# A minibinder at a histidine-rich surface of a DUF7344 protein

A histidine, the second of an adjacent pair, lay amid the mostly helical binding site on a DUF7344 domain-containing protein from Halobacteria. Its ring offered both a face for packing and nitrogens for hydrogen bonding. Around it were more histidines, small side chains and several basic residues.

Target sequence: MSHTVPKLATEYERPDHVTERDWYRLLSAERRRELLDVFDDRSGPLALDSLAAEIATRDDELDAADDAVLTRVASSLHHVHLPKLHDAGVVEYDPDSRRIES

Starting sequence of the 81-residue minibinder: PPEVKLEDLKTPEIIEAARKRIARAKERIKRDFGADPEELIQTPDFMTDFADDVIKFAEKKGLEPTQEVAKQLIKEILKDQ

This is the structural model for those sequences.
Amino acid sequence: MSHTVPKLATEYERPDHVTERDWYRLLSAERRRELLDVFDDRSGPLALDSLAAEIATRDDELDAADDAVLTRVASSLHHVHLPKLHDAGVVEYDPDSRRIES
Amino acid sequence: PPEVKLEDLKTPEIIEAARKRIARAKERIKRDFGADPEELIQTPDFMTDFADDVIKFAEKKGLEPTQEVAKQLIKEILKDQ
Repeated sequence: MSHTVPKLATEYERPDHVTERDWYRLLSAERRRELLDVFDDRSGPLALDSLAAEIATRDDELDAADDAVLTRVASSLHHVHLPKLHDAGVVEYDPDSRRIES
Repeated sequence: PPEVKLEDLKTPEIIEAARKRIARAKERIKRDFGADPEELIQTPDFMTDFADDVIKFAEKKGLEPTQEVAKQLIKEILKDQ
């Protein structure tokens, strides 16, 4: 019965407090969609490094065994993607503790 | 419709704002990850973020550049360092 169809950008449910324009801009980055997929599949908070590792594992174009790849993913999550999602009220990110809650 | 070109973005205010944004990103990468910022700031995620800041600043001046044109400005700034 369980047949998984790949999730399209338009299939993410927009929060009521985010305009369609802002939501479209947030979802234009594949990395932010991958981030949301991780939180759709689990509950509870994640550490930044755990989120980076999970994304690298799921994305066929990333080598999850390569520490340089993990550092690049973590750095862009920390400095680019999580702040954008946090400012929009989509996730809670604490940059000091590097913990994320959806 | 008038297309915003790279020359339209080469004002002192936009260039200086972009330089400051890039310098801040380099310092934060070094501080937070102990990593060499020169490679990381040129990855697509950081380049797109820098271009987004250029676009936001240009919009305040009544200009609507594309991502591609804003990235060209960022690339030129990085070449001049």

That histidine was the target's His79. The binder's first helix approached it with Arg28, Asp32 and Phe33, its second helix set Leu40 against target Arg72, and its third presented Asp45, Phe46, Asp49 and Asp52.

All structures here were modeled, and every effect on binding is a prediction drawn from them. Substitutions were made in the binder, and each variant was compared with the parent sequence, the best design up to that point.

## D45T/F46S

The D45T/F46S variant was predicted to bind much more weakly, and could not be placed reliably on the target. Asp45 had formed a salt bridge with target Arg31 and hydrogen bonds with Ser76 and His81, while Phe46 had rested against target Ser75, Ser76, His79 and Val80. Losing a charge and an aromatic ring together probably stripped the third helix of its hold, though their shares could not be separated.

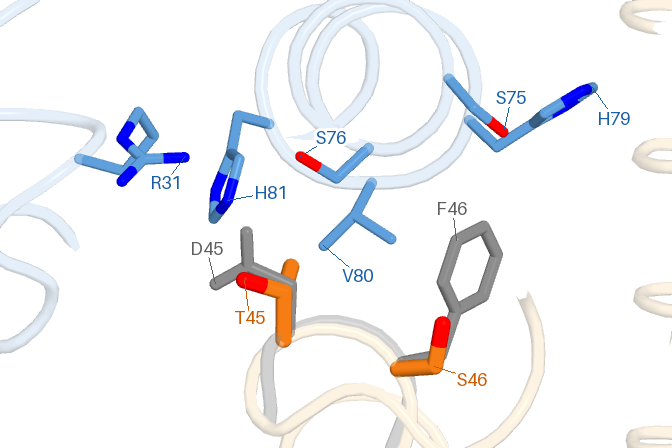
D45T/F46S laid onto the parent's pose, with old side chains gray, new ones orange, and target Arg31, Ser75, Ser76, His79, Val80 and His81 blue. Here and below, any dashes link polar atoms that lie close in one sampled model; the text goes by what most predictions agree on, which may be fewer bonds.

## L40I

L40I was predicted to stabilize the complex greatly. Leucine and isoleucine both lay against target Arg72, so the contacts did not explain the gain. Branching closer to the backbone may have fitted the arginine's aliphatic stem better. This variant became the parent sequence.

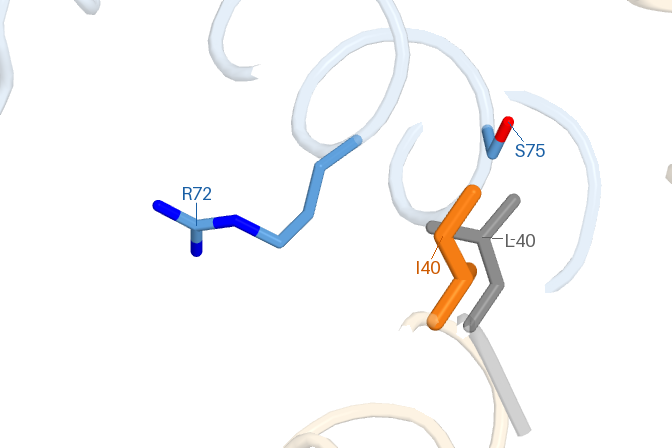
L40I beside target Arg72 and Ser75.

## A35S/D52S

Much weaker binding was predicted for A35S/D52S. Loop residue 35 only grazed target Thr71, whether alanine or serine. Ser52 lost the aspartate's salt bridge to target Lys84, while binder Asp32 gained a hydrogen bond to His78. The missing charge pair was a plausible cause, but neither substitution was tested alone.

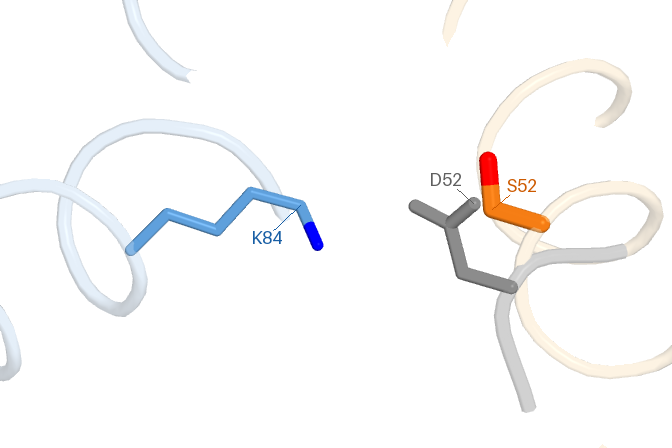
D52S near target Lys84.

## F33W

F33W was predicted to destabilize the complex severely. Like phenylalanine, tryptophan nestled among target Leu48, Ala74, Ser75, His78 and Arg98. It and binder Arg28 gained hydrogen bonds to target His79, while binder Asp32 lost its own. The larger ring may have crowded the pocket and disturbed the bonding around that histidine.

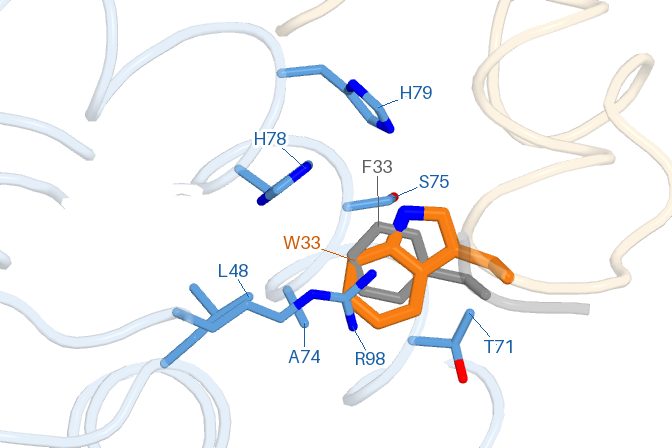
F33W among target Leu48, Thr71, Ala74, Ser75, His78, His79 and Arg98.

## F33N

With F33N, the binder was predicted to bind far more weakly, and no dependable bound arrangement emerged. A small polar amide presumably could not replace the ring's broad contact with target Leu48, Ala74 and their neighbors.

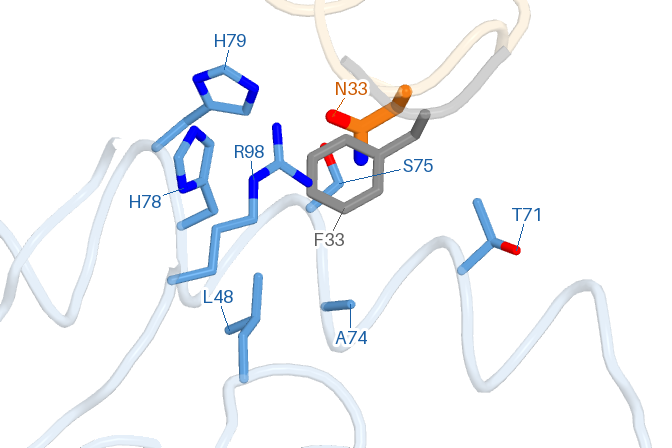
F33N with target Leu48, Thr71, Ala74, Ser75, His78, His79 and Arg98.

## F33L

F33L was predicted to destabilize the complex greatly, leaving the binder's position uncertain. Leucine kept the nonpolar character but lacked a flat ring to lay against target His78 and Arg98. Together, the three replacements suggested a pocket matched to phenylalanine in both size and shape.

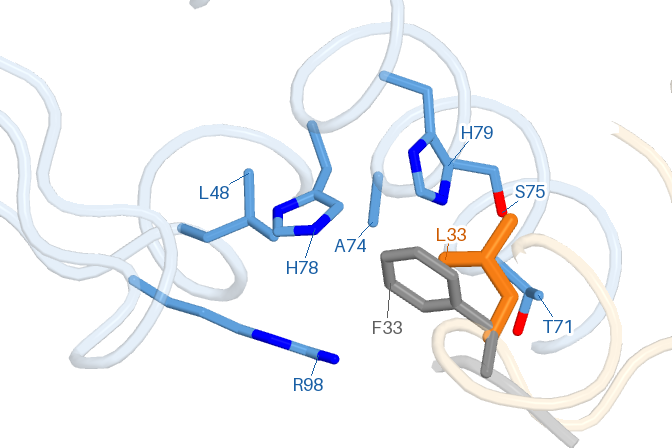
F33L laid onto the parent's pose, with target Leu48, Thr71, Ala74, Ser75, His78, His79 and Arg98.

## R28G/A35L

The R28G/A35L variant was predicted to bind more tightly. Where Arg28 had leaned on target His79, Gly28 hydrogen-bonded to it through the backbone. Leu35 reached beyond alanine to pack against target Thr71 and Arg72. Elsewhere, binder Arg21 gained a hydrogen bond to the His79 backbone, Phe33 met Thr71 and Asp49 packed against Lys84, although Phe46 left Ser75.

Glycine may have allowed a closer approach while leucine covered more surface, but neither could be credited alone. Both were carried forward in the new parent sequence.

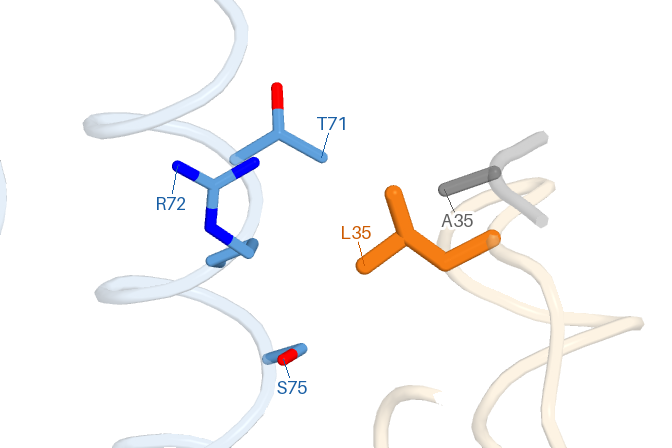
A35L beside target Thr71, Arg72 and Ser75.

## I40L/E59Q

I40L/E59Q was predicted to destabilize the complex. Residue 40 still touched target Arg72, but neutral Gln59 lost the glutamate's salt bridges to target Arg21 and Arg25. Since isoleucine had already outperformed leucine at position 40, the cost could not be assigned to the lost charge alone.

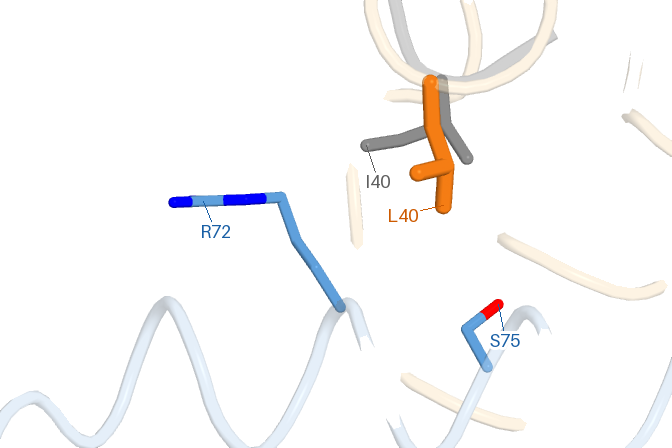
I40L beside target Arg72 and Ser75.

## F46Y

The F46Y variant was predicted to bind more weakly. Tyrosine preserved the packing against target Ser76, His79 and Val80, and added hydrogen bonds to His79 and to Ser75, including its backbone. A buried hydroxyl must give up its water, and these bonds may not have repaid that cost.

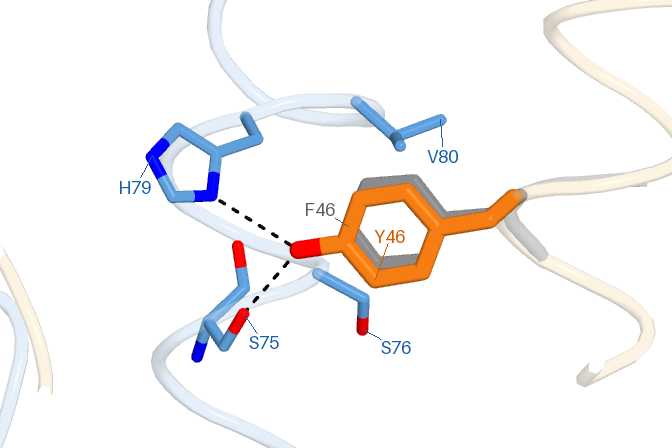
F46Y against target Ser75, Ser76, His79 and Val80.

## I29T/M47V

For I29T/M47V, the prediction was a strongly destabilized complex. Ile29 had brushed target His79, whereas Thr29 hydrogen-bonded to Ser75. Residue 47 made no lasting target contact in either form. Binder Glu39 gained a salt bridge to target Arg72, but three links from binder to target disappeared: Arg21 to the His79 backbone, the backbone hydrogen bond between Asp32 and Arg98, and Asp52 to Lys84. Such scattered changes suggested a shift in how the helices sat.

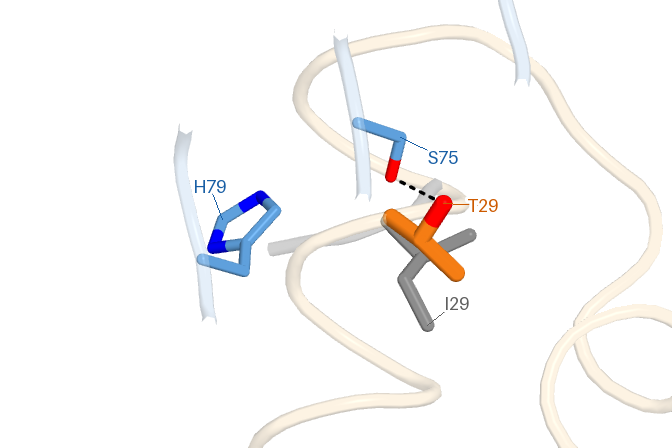
I29T, from the double variant, near target Ser75 and His79.

## I29T

On its own, I29T was predicted to bind more weakly. Threonine now packed against target His79 more fully than isoleucine had, so the contacts gave no clear reason. Isoleucine may have better supported the binder's own core. The penalty was smaller than with M47V present, suggesting that Met47 mattered despite lying off the interface.

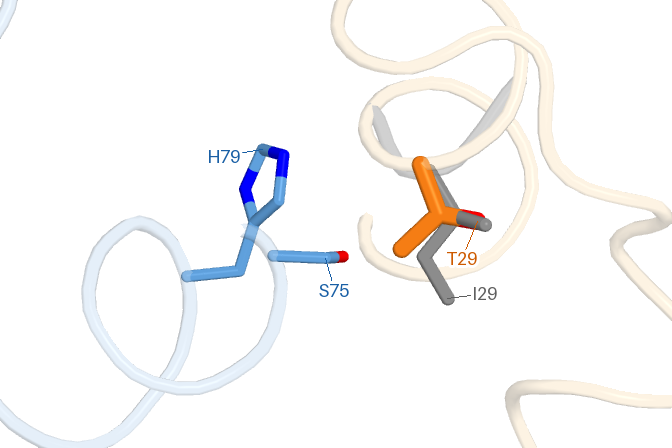
I29T alone, near target Ser75 and His79.

## F46D

F46D was predicted to bind much more weakly, with no trustworthy placement of the binder. Although the wider site was basic, the ring had covered target Ser76, His79 and Val80. A short carboxylate probably supplied too little surface there and was costly to bury.

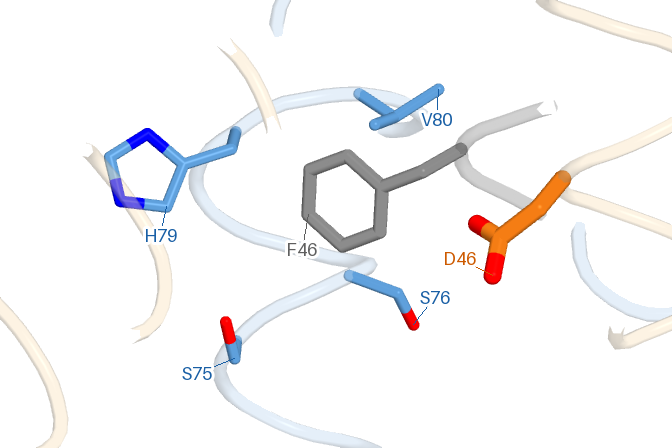
F46D with target Ser75, Ser76, His79 and Val80.

## A25I

A destabilized complex was predicted for A25I. Alanine had made no persistent target contact, and isoleucine just reached target His79. Binder Arg21 and Phe46 both lost their contacts with that histidine, and Asp52 lost its salt bridge to target Lys84. The added bulk may have nudged the neighboring helices out of place.

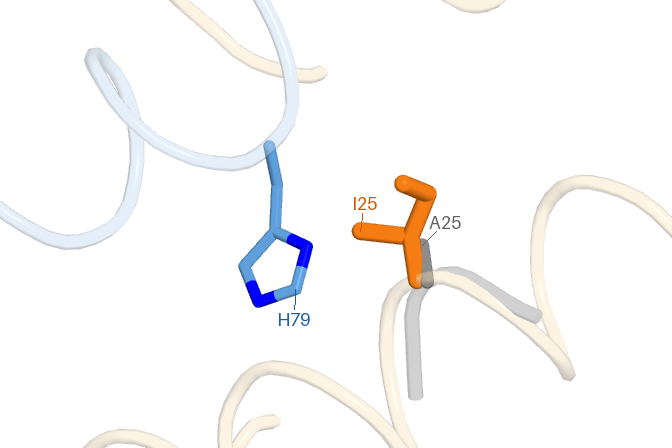
A25I near target His79.

## I29T/F46Y

Combining I29T and F46Y gave a variant predicted to bind more weakly, as each had alone. Both new hydroxyl-bearing residues hydrogen-bonded to target Ser75, and Tyr46 kept the ring's packing, but binder Arg21 lost its bond to the His79 backbone. Extra polar contacts again appeared not to compensate for replacing nonpolar side chains.

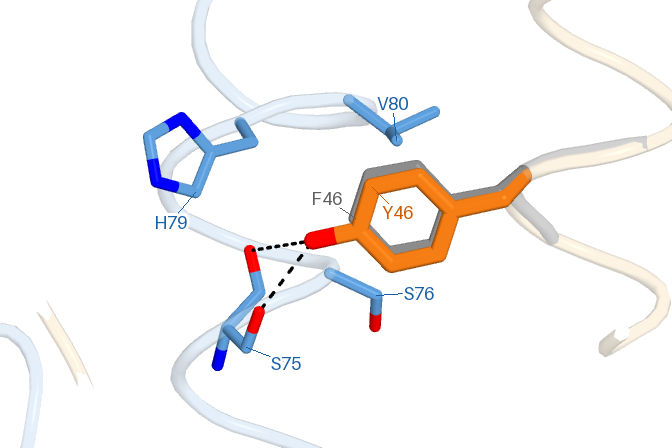
F46Y, from the double variant, against target Ser75, Ser76, His79 and Val80.

## G28T

G28T was predicted to destabilize the complex. Threonine hydrogen-bonded to target His79 in place of glycine's backbone bond, and binder Ile29 packed against the same histidine. Binder Asp32 lost its hydrogen bond to His79 and traded its backbone bond with target Arg98 for a salt bridge. A side chain at position 28 seemed to unsettle this network.

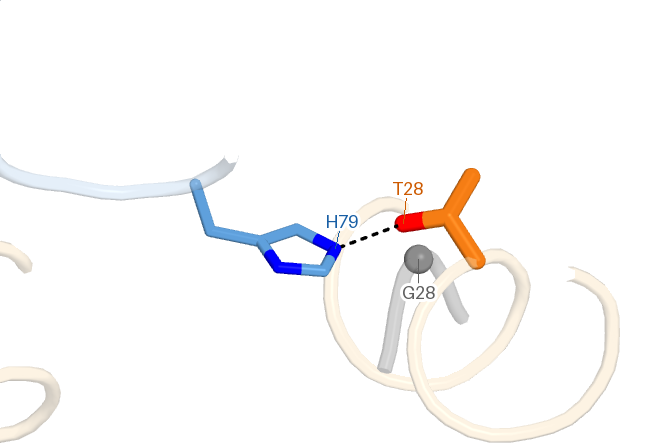
G28T beside target His79.

## D49K

The D49K variant was predicted to bind far more weakly, and its docking became uncertain. Asp49 had packed against target Val80 and Lys84 and formed a salt bridge with the latter. Reversing the charge probably turned attraction into repulsion.

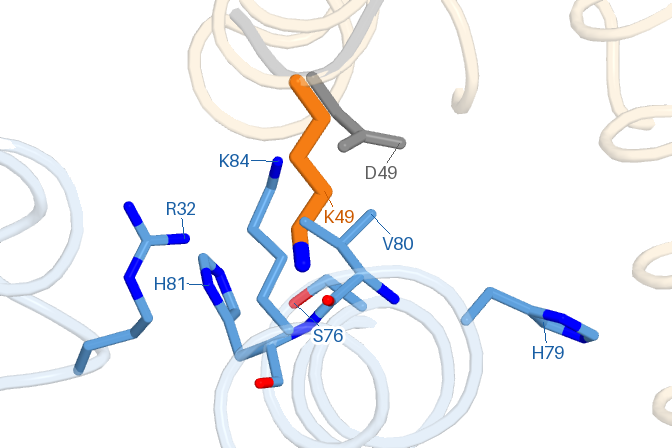
D49K laid onto the parent's pose, with target Arg32, Ser76, His79, Val80, His81 and Lys84.

## The resulting design

The best design carried R28G/A35L/L40I. It was predicted to bind much more tightly than the starting design, with a confidently modeled interface.

Final sequence: PPEVKLEDLKTPEIIEAARKRIARAKEGIKRDFGLDPEEIIQTPDFMTDFADDVIKFAEKKGLEPTQEVAKQLIKEILKDQ

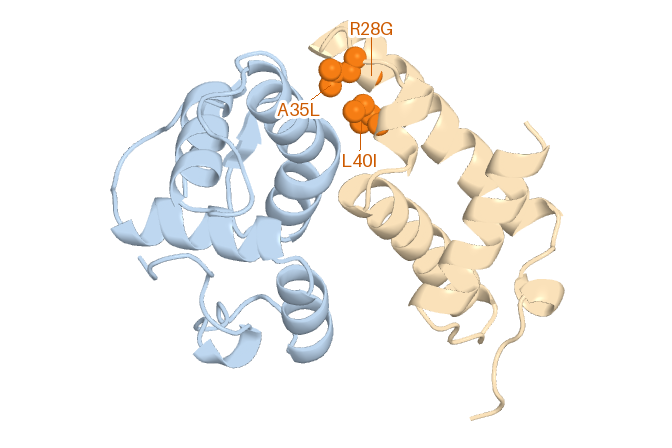
The final complex, with the target pale blue, the binder pale orange and the side chains that differ from the start as orange spheres.

## What the target wants from a binder

The predictions favored two phenylalanines as the interface's core: binder Phe33 in the pocket by target Leu48 and His78, and Phe46 over His79 and Val80. Beside them, they favored aliphatic side chains against target Arg72, namely isoleucine at 40 and leucine at 35, the latter tested only together with Gly28.

Near target His79, the models preferred little bulk at binder positions 25 and 28 and isoleucine at 29, with binder Arg21 and Asp32 supplying hydrogen bonds. Along the third helix, acidic residues complemented the target's positive charges: Asp45 with Arg31, Asp49 and Asp52 with Lys84, and Glu59 with Arg21 and Arg25. Of these, only Asp49 was tested alone.

The predictions argued against resizing either phenylalanine, crowding His79, placing a positive charge at 49, or adding hydroxyls at 29 or 46 merely to gain hydrogen bonds.